# Nanobody substitutions against a Natronococcus transcriptional regulator

Target, a transcriptional regulator from Natronococcus (possibly one domain): MIDNRTDLSGSLSADEAFELLSDGNRRELLLALLDRDLRVGTDPQLSVDTIVESGNRESELCLYHAHLPKLESVAVIDWQRERDEIRTGRRFDELRPLLELLRDHPDAVPGEFS

Starting nanobody, numbered sequentially rather than by an antibody scheme: QVQLVESGGGLVQAGGSLRLSCAASGRTDSVYGMGWFRQAPGKEREIVGAILIFSGTTYYADSVRGRVTISRDYAQNTVYLQMNSLKPEDTAVYYCAATSSIFSSALKDESKYKYWGQGTQVTVSS

Predicted structure:
Amino acid sequence: MIDNRTDLSGSLSADEAFELLSDGNRRELLLALLDRDLRVGTDPQLSVDTIVESGNRESELCLYHAHLPKLESVAVIDWQRERDEIRTGRRFDELRPLLELLRDHPDAVPGEFS
Amino acid sequence: QVQLVESGGGLVQAGGSLRLSCAASGRTDSVYGMGWFRQAPGKEREIVGAILIFSGTTYYADSVRGRVTISRDYAQNTVYLQMNSLKPEDTAVYYCAATSSIFSSALKDESKYKYWGQGTQVTVSS
Repeated sequence: MIDNRTDLSGSLSADEAFELLSDGNRRELLLALLDRDLRVGTDPQLSVDTIVESGNRESELCLYHAHLPKLESVAVIDWQRERDEIRTGRRFDELRPLLELLRDHPDAVPGEFS
Repeated sequence: QVQLVESGGGLVQAGGSLRLSCAASGRTDSVYGMGWFRQAPGKEREIVGAILIFSGTTYYADSVRGRVTISRDYAQNTVYLQMNSLKPEDTAVYYCAATSSIFSSALKDESKYKYWGQGTQVTVSS
């Protein structure tokens, strides 16, 4: 049994939620997962291999070694490594209101990137 | 397996506006980003702008910044390019393209786009 250092005794704190959303790639991943969860007749899963950009090894390594483990450690995603798929985790719904806010107000977050 | 069809091109006078549409069909569940590109006669194809489908985060090339807007319609699997204050140098074939990457670092890189439309001609007369 792996000792969980995150505070999972209840709901995510505001600081924890905003920290999870502080990285653009984590936001995009979570918003893609939200979209899959909302689609009628669609299994709410993302194939990690499908979403990883071809030829940018740094972003791929960060996703696999930093972002996915971080989201999994707080149970916001369920990472099924053998299938290289992610699904909503048991605490995904604690982030859902913030994710819906971001989805519904795209102009409230700076929209340009380099 | 993703088909992209551009529409809305045509002839317009300088200073005018056009709205281009790109409708996606097929296996669109793996389309996470879309870009608009253009190729003028005798020039290399260049990015006009791009959008991350789920966040709505946009990028615009400097040559069109302030004059174009990219938007999306989830329900119709459609992305739009609204172009205002058109200039003769905006004359080009405009292509929409799609990528399965969710990373913003990939959206400016033409090589990351797997699926391409056939293009729609925009001609701006003086």

All structures and binding effects here are computed predictions, not measurements.

## Mutant 1

The binder's CDR3 takes two substitutions: serine 105 to aspartate and lysine 108 to tyrosine. Ser105 hydrogen-bonds to target Asn56, and Lys108 rests against target Ser114. Predicted classification: affinity-enhancing. This mutant becomes the parent, the design carried forward. Asp105 bonds to both Asn56 and Ser59 of the target, while Tyr108 finds no stable partner, so the added bond may explain the gain.

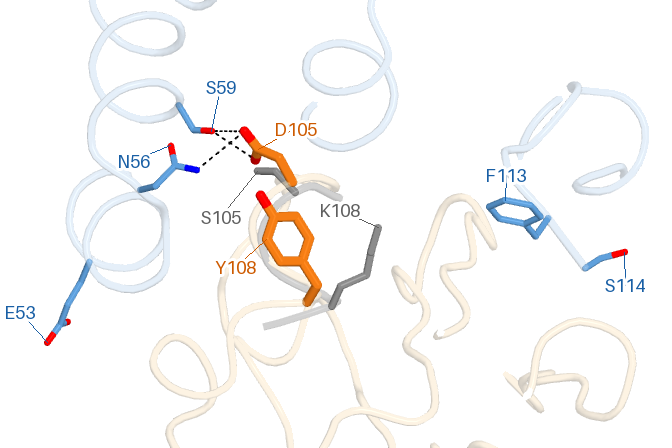
Serine 105 to aspartate and lysine 108 to tyrosine near target Asn56, Ser59 and Ser114, with old side chains gray, new ones orange and target residues blue. In every panel, a dashed line is a polar contact in that particular model; the text counts only contacts that most of the models share.

## Mutant 2

Phenylalanine 103 to arginine accompanies serine 104 to leucine. Phe103 lies against target Asn25, Ile51, Gly55, Ser59 and Leu63; Ser104 grazes Asn25. Carrying these substitutions, the binder is predicted to be much weaker than the parent, which stays. The model cannot place it reliably. Arginine's charge plausibly suits this partly hydrophobic site poorly.

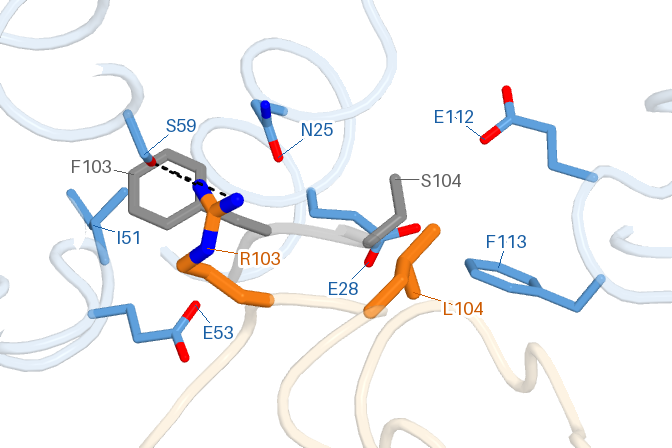
Phenylalanine 103 to arginine and serine 104 to leucine near target Asn25, Ile51 and Ser59.

## Mutant 3

CDR2 receives leucine 52 to arginine and phenylalanine 54 to glutamate. Leu52 touches target Glu28, and Phe54 covers target Leu31, Ala32 and Asp35. In comparison to the parent, the mutant shows a computed loss of affinity and is dropped. Arg52 forms salt bridges with target Glu28 and Glu112, but Glu54 sits near the like-charged Asp35. Repulsion and the missing ring may outweigh the bridges.

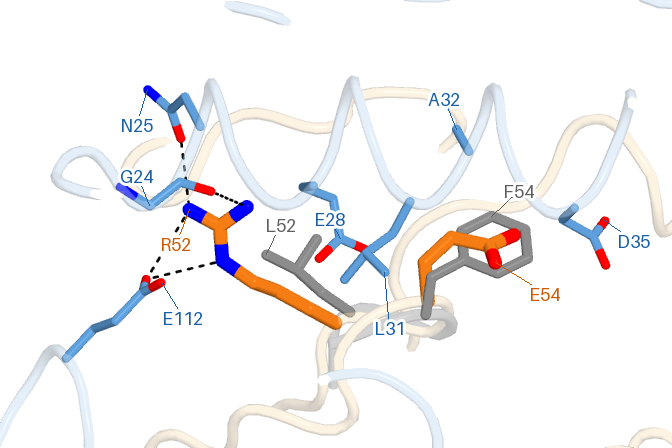
Leucine 52 to arginine and phenylalanine 54 to glutamate near target Glu28, Asp35 and Glu112.

## Mutant 4

Aspartate 29 to tyrosine, in CDR1, joins serine 55 to histidine, in CDR2. Asp29 has a backbone hydrogen bond with target Arg36, and Ser55 bonds to target Glu28. Engineered into the parent, the pair greatly loosens predicted binding and is discarded. Tyr29 leans on Arg36 and His55 on target Leu31, but both hydrogen bonds disappear, a likely cost.

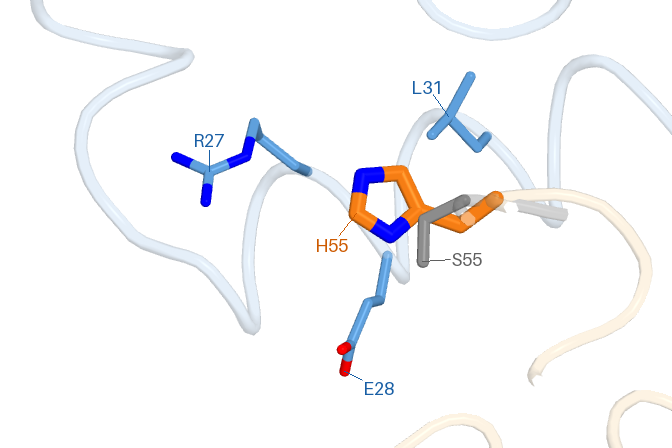
Serine 55 to histidine beside target Arg27, Glu28 and Leu31.

## Mutant 5

The substitutions are leucine 52 to isoleucine and serine 104 to glutamine. Leu52 meets target Glu28, while Ser104 only brushes target Asn25. Should the binder carry both, its affinity is expected to fall, so the parent stands. Ile52 retains its contact, and Gln104 bonds to Asn25 and Glu28 while reaching target Gly24 and Phe113. These contacts do not explain the decline.

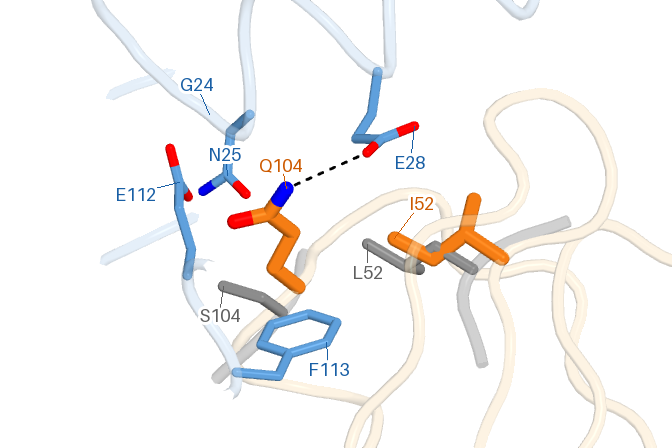
Leucine 52 to isoleucine and serine 104 to glutamine near target Asn25, Glu28 and Phe113.

## Mutant 6

Threonine 57 to serine, in CDR2, comes with tyrosine 108 to lysine, restoring the starting residue. Neither old side chain holds a stable target contact. Once these are introduced, the nanobody becomes a tighter binder in the model, and the new parent. Ser57 touches target Phe113, and Lys108 hydrogen-bonds to the backbone of target Ser114. A better hold on the target's C-terminal tail probably helps.

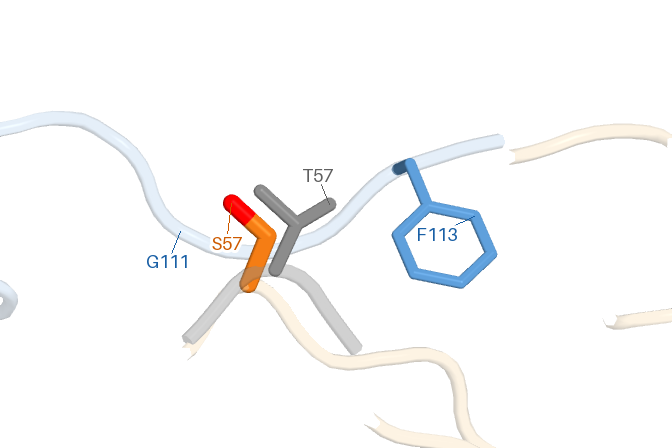
Threonine 57 to serine beside target Gly111 and Phe113.

## Mutant 7

This mutant combines tyrosine 32 to isoleucine (CDR1), leucine 52 to phenylalanine, serine 104 to asparagine and aspartate 105 to isoleucine. Tyr32 bonds to target Arg36 and touches target Ile51. Leu52 meets target Glu28 and Phe113, Ser104 also meets Phe113, and Asp105 bonds to target Asn56. Predicted classification: affinity-enhancing. All four pass into the new parent.

Ile32 contacts target Ala32, Phe52 keeps leucine's partners, Asn104 adds target Ser114, and Ile105 scarcely reaches the target. Binder framework residues Tyr60, Arg72 and Tyr74 gain contacts at target Glu112 and Arg103. An aromatic ring beside Phe113 and broader framework contact may offset several lost hydrogen bonds, though no substitution is isolated.

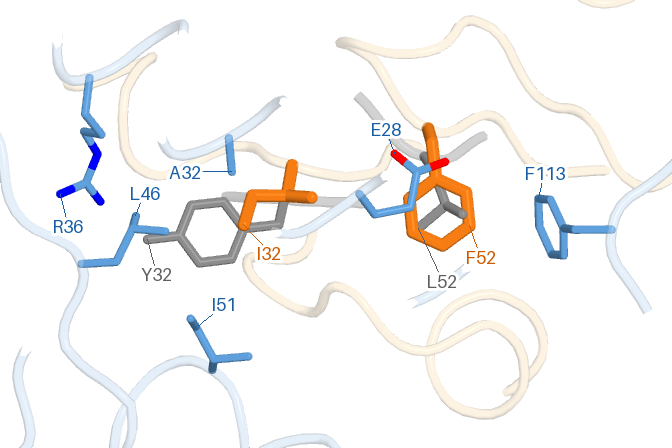
Tyrosine 32 to isoleucine and leucine 52 to phenylalanine near target Glu28, Ala32, Arg36 and Phe113.

## Mutant 8

CDR2 takes glycine 56 to aspartate and threonine 58 to valine. Gly56 grazes target Pro106, and Thr58 pairs backbone to backbone with target Phe113. Carrying both, the binder is predicted to be weaker than the parent, which is retained. Asp56 meets Pro106 and Val58 extends the pairing to target Gly111, but binder Tyr60 and Arg72 lose their holds on target Glu112 and Arg103. Those framework losses may outweigh the local gains.

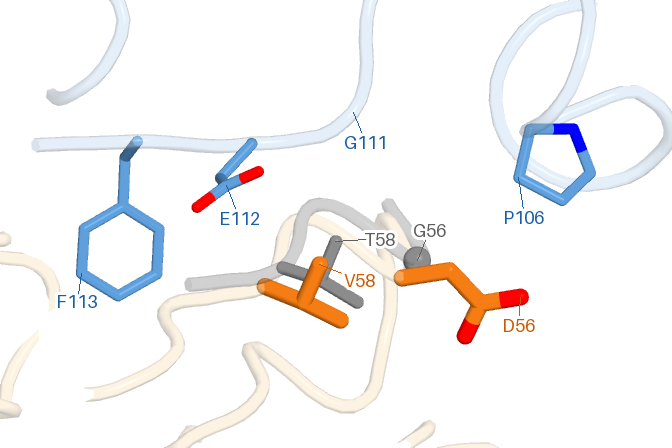
Glycine 56 to aspartate and threonine 58 to valine near target Pro106, Gly111 and Phe113.

## Mutant 9

Across the three CDRs come threonine 28 to asparagine, glycine 56 to proline, tyrosine 59 to leucine and leucine 107 to isoleucine. Thr28 and Gly56 skim target Arg39 and Pro106, respectively; Tyr59 and Leu107 touch target Phe113. Relative to the parent, the mutant shows a large predicted loss of affinity and is set aside. The Phe113 contacts survive and Pro56 reaches target Pro106 and Val109, but binder Tyr60 again releases target Glu112. Position 56 may need glycine's flexibility.

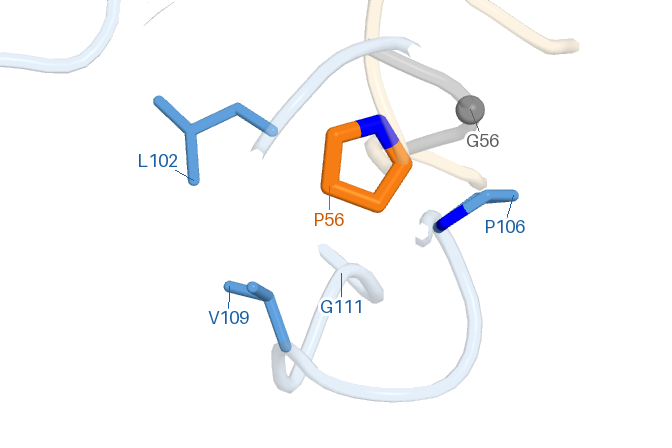
Glycine 56 to proline near target Pro106 and Val109.

## Mutant 10

Serine 55 to isoleucine joins isoleucine 102 to leucine, phenylalanine 103 to leucine and leucine 107 to tyrosine. Ser55 bonds to target Glu28, Ile102 nestles among target Asn25, Glu28, Leu29 and Ile51, Phe103 fills the adjoining site, and Leu107 touches target Phe113. Engineered into the parent, these sharply loosen modelled binding and are not kept. Tyr107 still meets Phe113, but Ile55 loses the Glu28 bond, Leu102 leaves Glu28 and Leu29, and Leu103 has no lasting contact. Shape seems to matter beyond hydrophobicity.

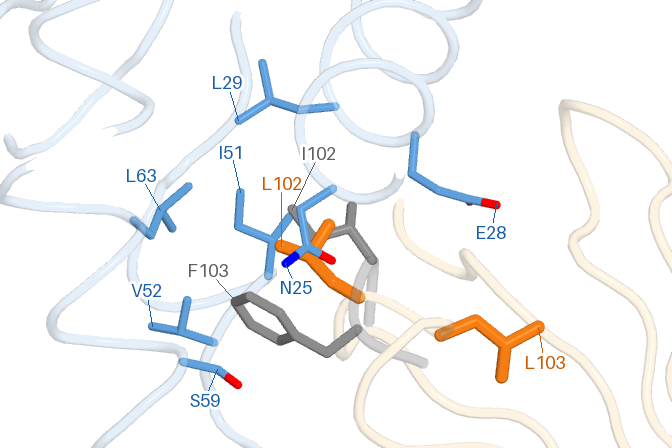
Isoleucine 102 to leucine and phenylalanine 103 to leucine near target Leu29, Ile51 and Leu63.

## Mutant 11

CDR3 receives threonine 99 to arginine and phenylalanine 103 to threonine. Thr99 grazes target Ser54, while Phe103 spans a site including target Ile51, Val52 and Leu63. With both, affinity is expected to fall steeply, and the parent stays. No dependable complex emerges. Threonine is probably too small to replace the ring, though Arg99 may also contribute.

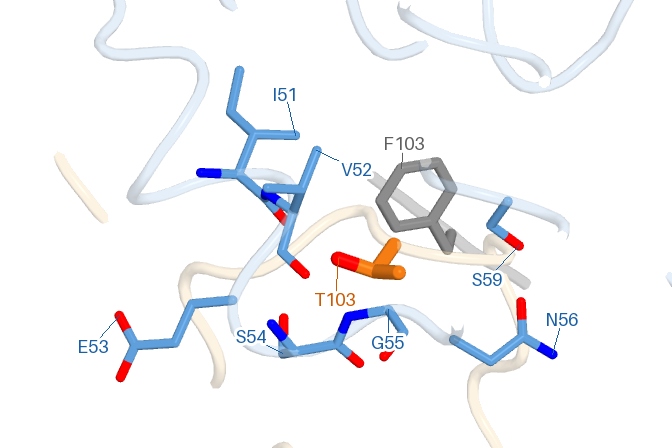
Phenylalanine 103 to threonine, overlaid on the parent's pose, near target Ile51, Val52 and Ser59.

## Mutant 12

Tyrosine 59 to methionine accompanies lysine 114 to asparagine, in CDR3. Tyr59 rests against target Phe113, and binder Lys114 forms a salt bridge with target Glu53. Once these are introduced, the binder becomes far weaker by prediction and is dropped. Its placement is uncertain. Removing the aromatic ring, the positive charge or both could be responsible.

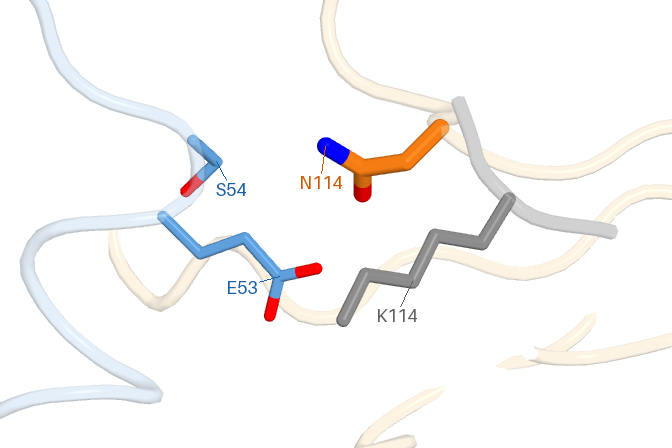
Lysine 114 to asparagine near target Glu53 and Ser54.

## Mutant 13

The substitutions are serine 55 to asparagine and asparagine 104 to aspartate. Ser55 bonds to target Glu28; Asn104 touches target Phe113 and Ser114. Predicted classification: strongly affinity-reducing. The parent remains. Asn55 preserves the bond, but Asp104 loses Ser114 and binder Tyr60 leaves target Glu112. Extra bulk at 55, or negative charge near the target's acidic tail, may be the cause.

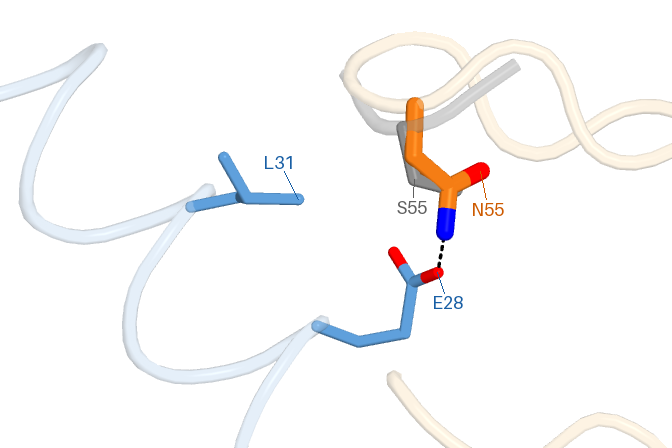
Serine 55 to asparagine beside target Glu28 and Leu31.

## Mutant 14

Phenylalanine 52 to glycine and phenylalanine 54 to tyrosine join asparagine 104 to serine and isoleucine 105 to serine. The rings cover target Glu28 and Phe113, and target Leu31, Ala32 and Asp35, respectively. Asn104 meets the tail, and Ile105 skims target Asn56 and Ser59. Carrying these, the binder is predicted to be much weaker than the parent and goes no further. Tyr54, Ser104 and Ser105 bond to target Asp35, Asn25 and Glu53, respectively, but Gly52 scarcely reaches Glu28. New hydrogen bonds apparently cannot compensate for the vacated space.

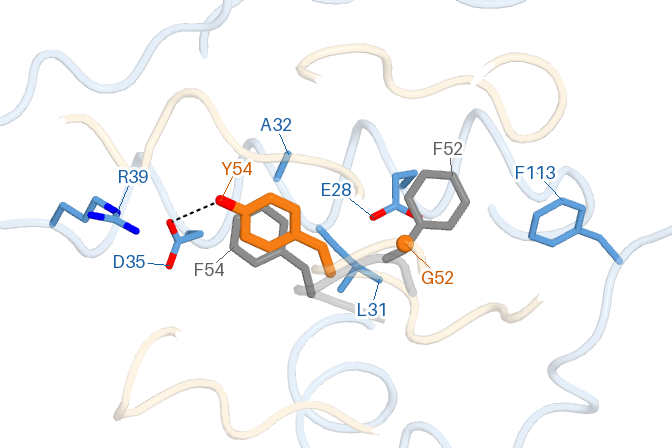
Phenylalanine 52 to glycine and phenylalanine 54 to tyrosine near target Glu28, Asp35 and Phe113.

## Mutant 15

This mutant combines phenylalanine 52 to tyrosine, serine 55 to glycine, tyrosine 59 to methionine and isoleucine 102 to leucine. Phe52, Ser55 and Ile102 all engage target Glu28, while Phe52 and Tyr59 touch target Phe113. Against the parent, it shows a large computed loss of affinity and is discarded. The model settles on no trustworthy arrangement, perhaps because both contact clusters are disturbed together.

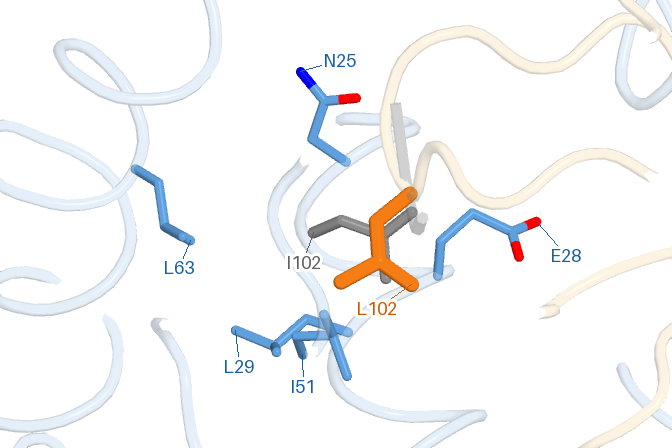
Isoleucine 102 to leucine near target Glu28, Leu29 and Ile51.

## Mutant 16

Serine 57 to asparagine pairs with serine 101 to arginine, in CDR3. Ser57 lightly touches target Glu28 and Phe113, and Ser101 bonds to target Ser54. Engineered into the parent, they greatly loosen predicted binding and are not retained. Asn57 meets Phe113, and Arg101 bonds to the backbone of target Asp49 and Val52. However, binder Thr58 and Tyr60 lose their backbone bonds to the tail, suggesting that the larger residues shift the nanobody.

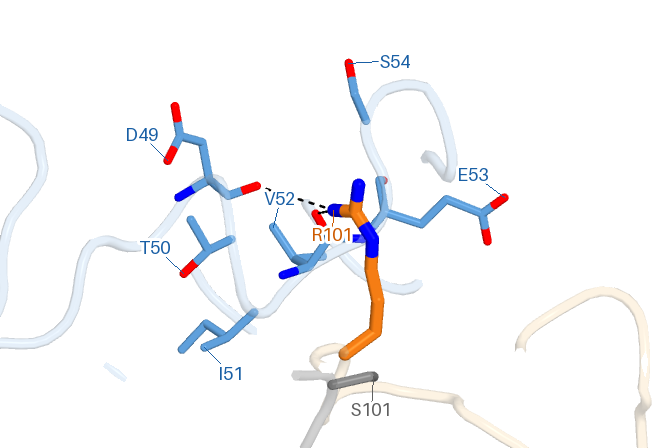
Serine 101 to arginine near target Asp49, Val52 and Ser54.

## Mutant 17

The binder takes alanine 50 to phenylalanine (CDR2), phenylalanine 52 to tryptophan, serine 55 to isoleucine and isoleucine 102 to tyrosine. Ala50 grazes target Phe113, Phe52 touches it, and Phe52, Ser55 and Ile102 surround target Glu28. Should it carry all four, its affinity is expected to drop sharply, so the parent stands. No reliable binding mode appears. Every replacement is larger, making crowding a plausible cause.

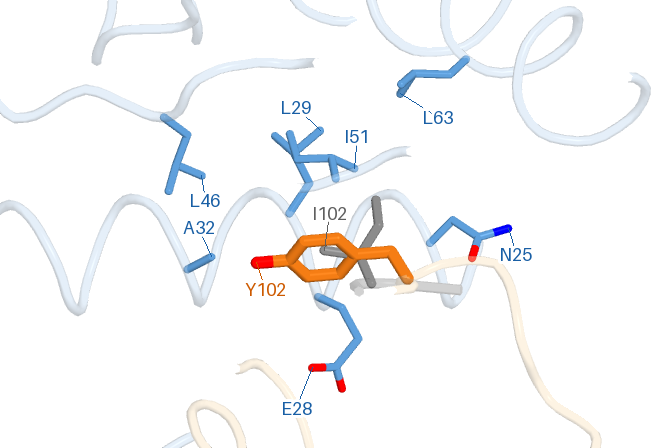
Isoleucine 102 to tyrosine near target Glu28, Leu29 and Ile51.

## Mutant 18

Tyrosine 59 to arginine accompanies phenylalanine 103 to methionine. Tyr59 touches target Phe113, and Phe103 occupies its site by target Ile51 and Leu63. Once both are introduced, the binder becomes much weaker in the model and is set aside. Arg59 lies against target Glu112 and Phe113, while Met103 keeps target Asn25, Val52 and Ser59 but loses Ile51 and Leu63. A flexible chain seems a poor stand-in for the ring.

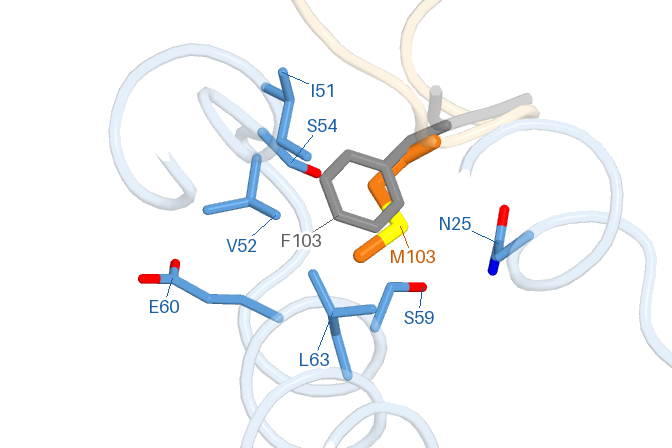
Phenylalanine 103 to methionine near target Ile51, Val52 and Leu63.

## Mutant 19

The substitutions are threonine 28 to isoleucine, aspartate 29 to glutamine, glycine 56 to proline and isoleucine 102 to threonine. Thr28 skims target Arg39, Asp29 forms a salt bridge with target Arg36, Gly56 grazes target Pro106, and Ile102 lies against target Leu29 and Ile51. Predicted classification: strongly affinity-reducing. The parent stays. The complex cannot be modelled with confidence; lost charge, a stiffer CDR2 and reduced hydrophobic contact could each contribute.

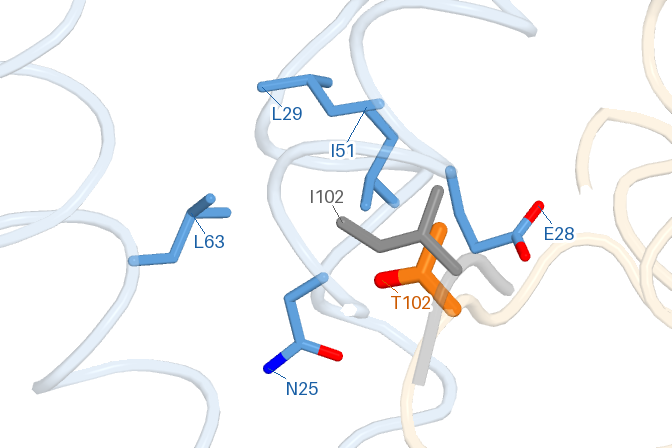
Isoleucine 102 to threonine, overlaid on the parent's pose, near target Leu29 and Ile51.

## What the target wants from a binder

The best design is mutant 7, with a confidently modelled interface and far stronger predicted binding than the start. It differs from the start at Ile32, Phe52, Ser57, Asn104 and Ile105.

Final sequence: QVQLVESGGGLVQAGGSLRLSCAASGRTDSVIGMGWFRQAPGKEREIVGAIFIFSGSTYYADSVRGRVTISRDYAQNTVYLQMNSLKPEDTAVYYCAATSSIFNIALKDESKYKYWGQGTQVTVSS

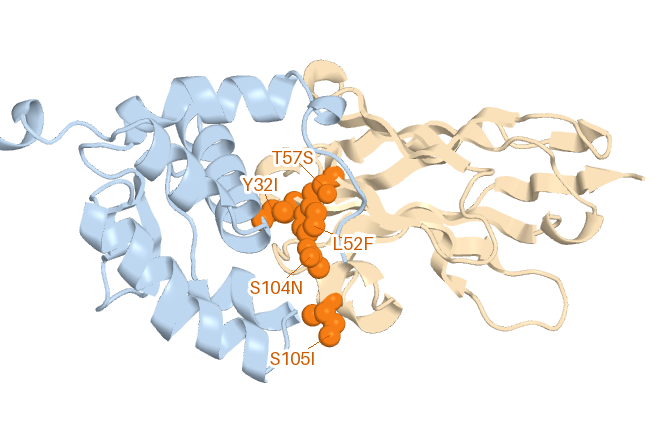
The final complex, with the target pale blue, the binder pale orange and side chains differing from the start as orange spheres.

Because substitutions always come in groups, preferences at single positions are inferences. The predictions favor closely fitting hydrophobic side chains on the target's helices: binder Ile102 against Leu29 and Ile51, Phe103 against Ile51 and Leu63, and Phe54 over Leu31 and Ala32. They also favor enclosing the tail's Phe113 with binder Phe52, Tyr59 and Leu107, supported by backbone bonds from binder Thr58 and Tyr60 and by Lys108 bonding to target Ser114.

Among polar contacts, the models favor small serines at binder positions 55 and 101, bonding to target Glu28 and Ser54, and neutral asparagine at 104. Complementary charges pair binder Asp29 with target Arg36, binder Arg65 with target Glu112, and binder Lys114 with target Glu53.

The predictions disfavor replacing binder Ile102, Phe103, Tyr59, Ser55 or Gly56, removing the side chain at 52, and placing negative charge at 54 or 104. They also argue against adding hydrogen bonds at the expense of hydrophobic fit or the hold on the target's tail.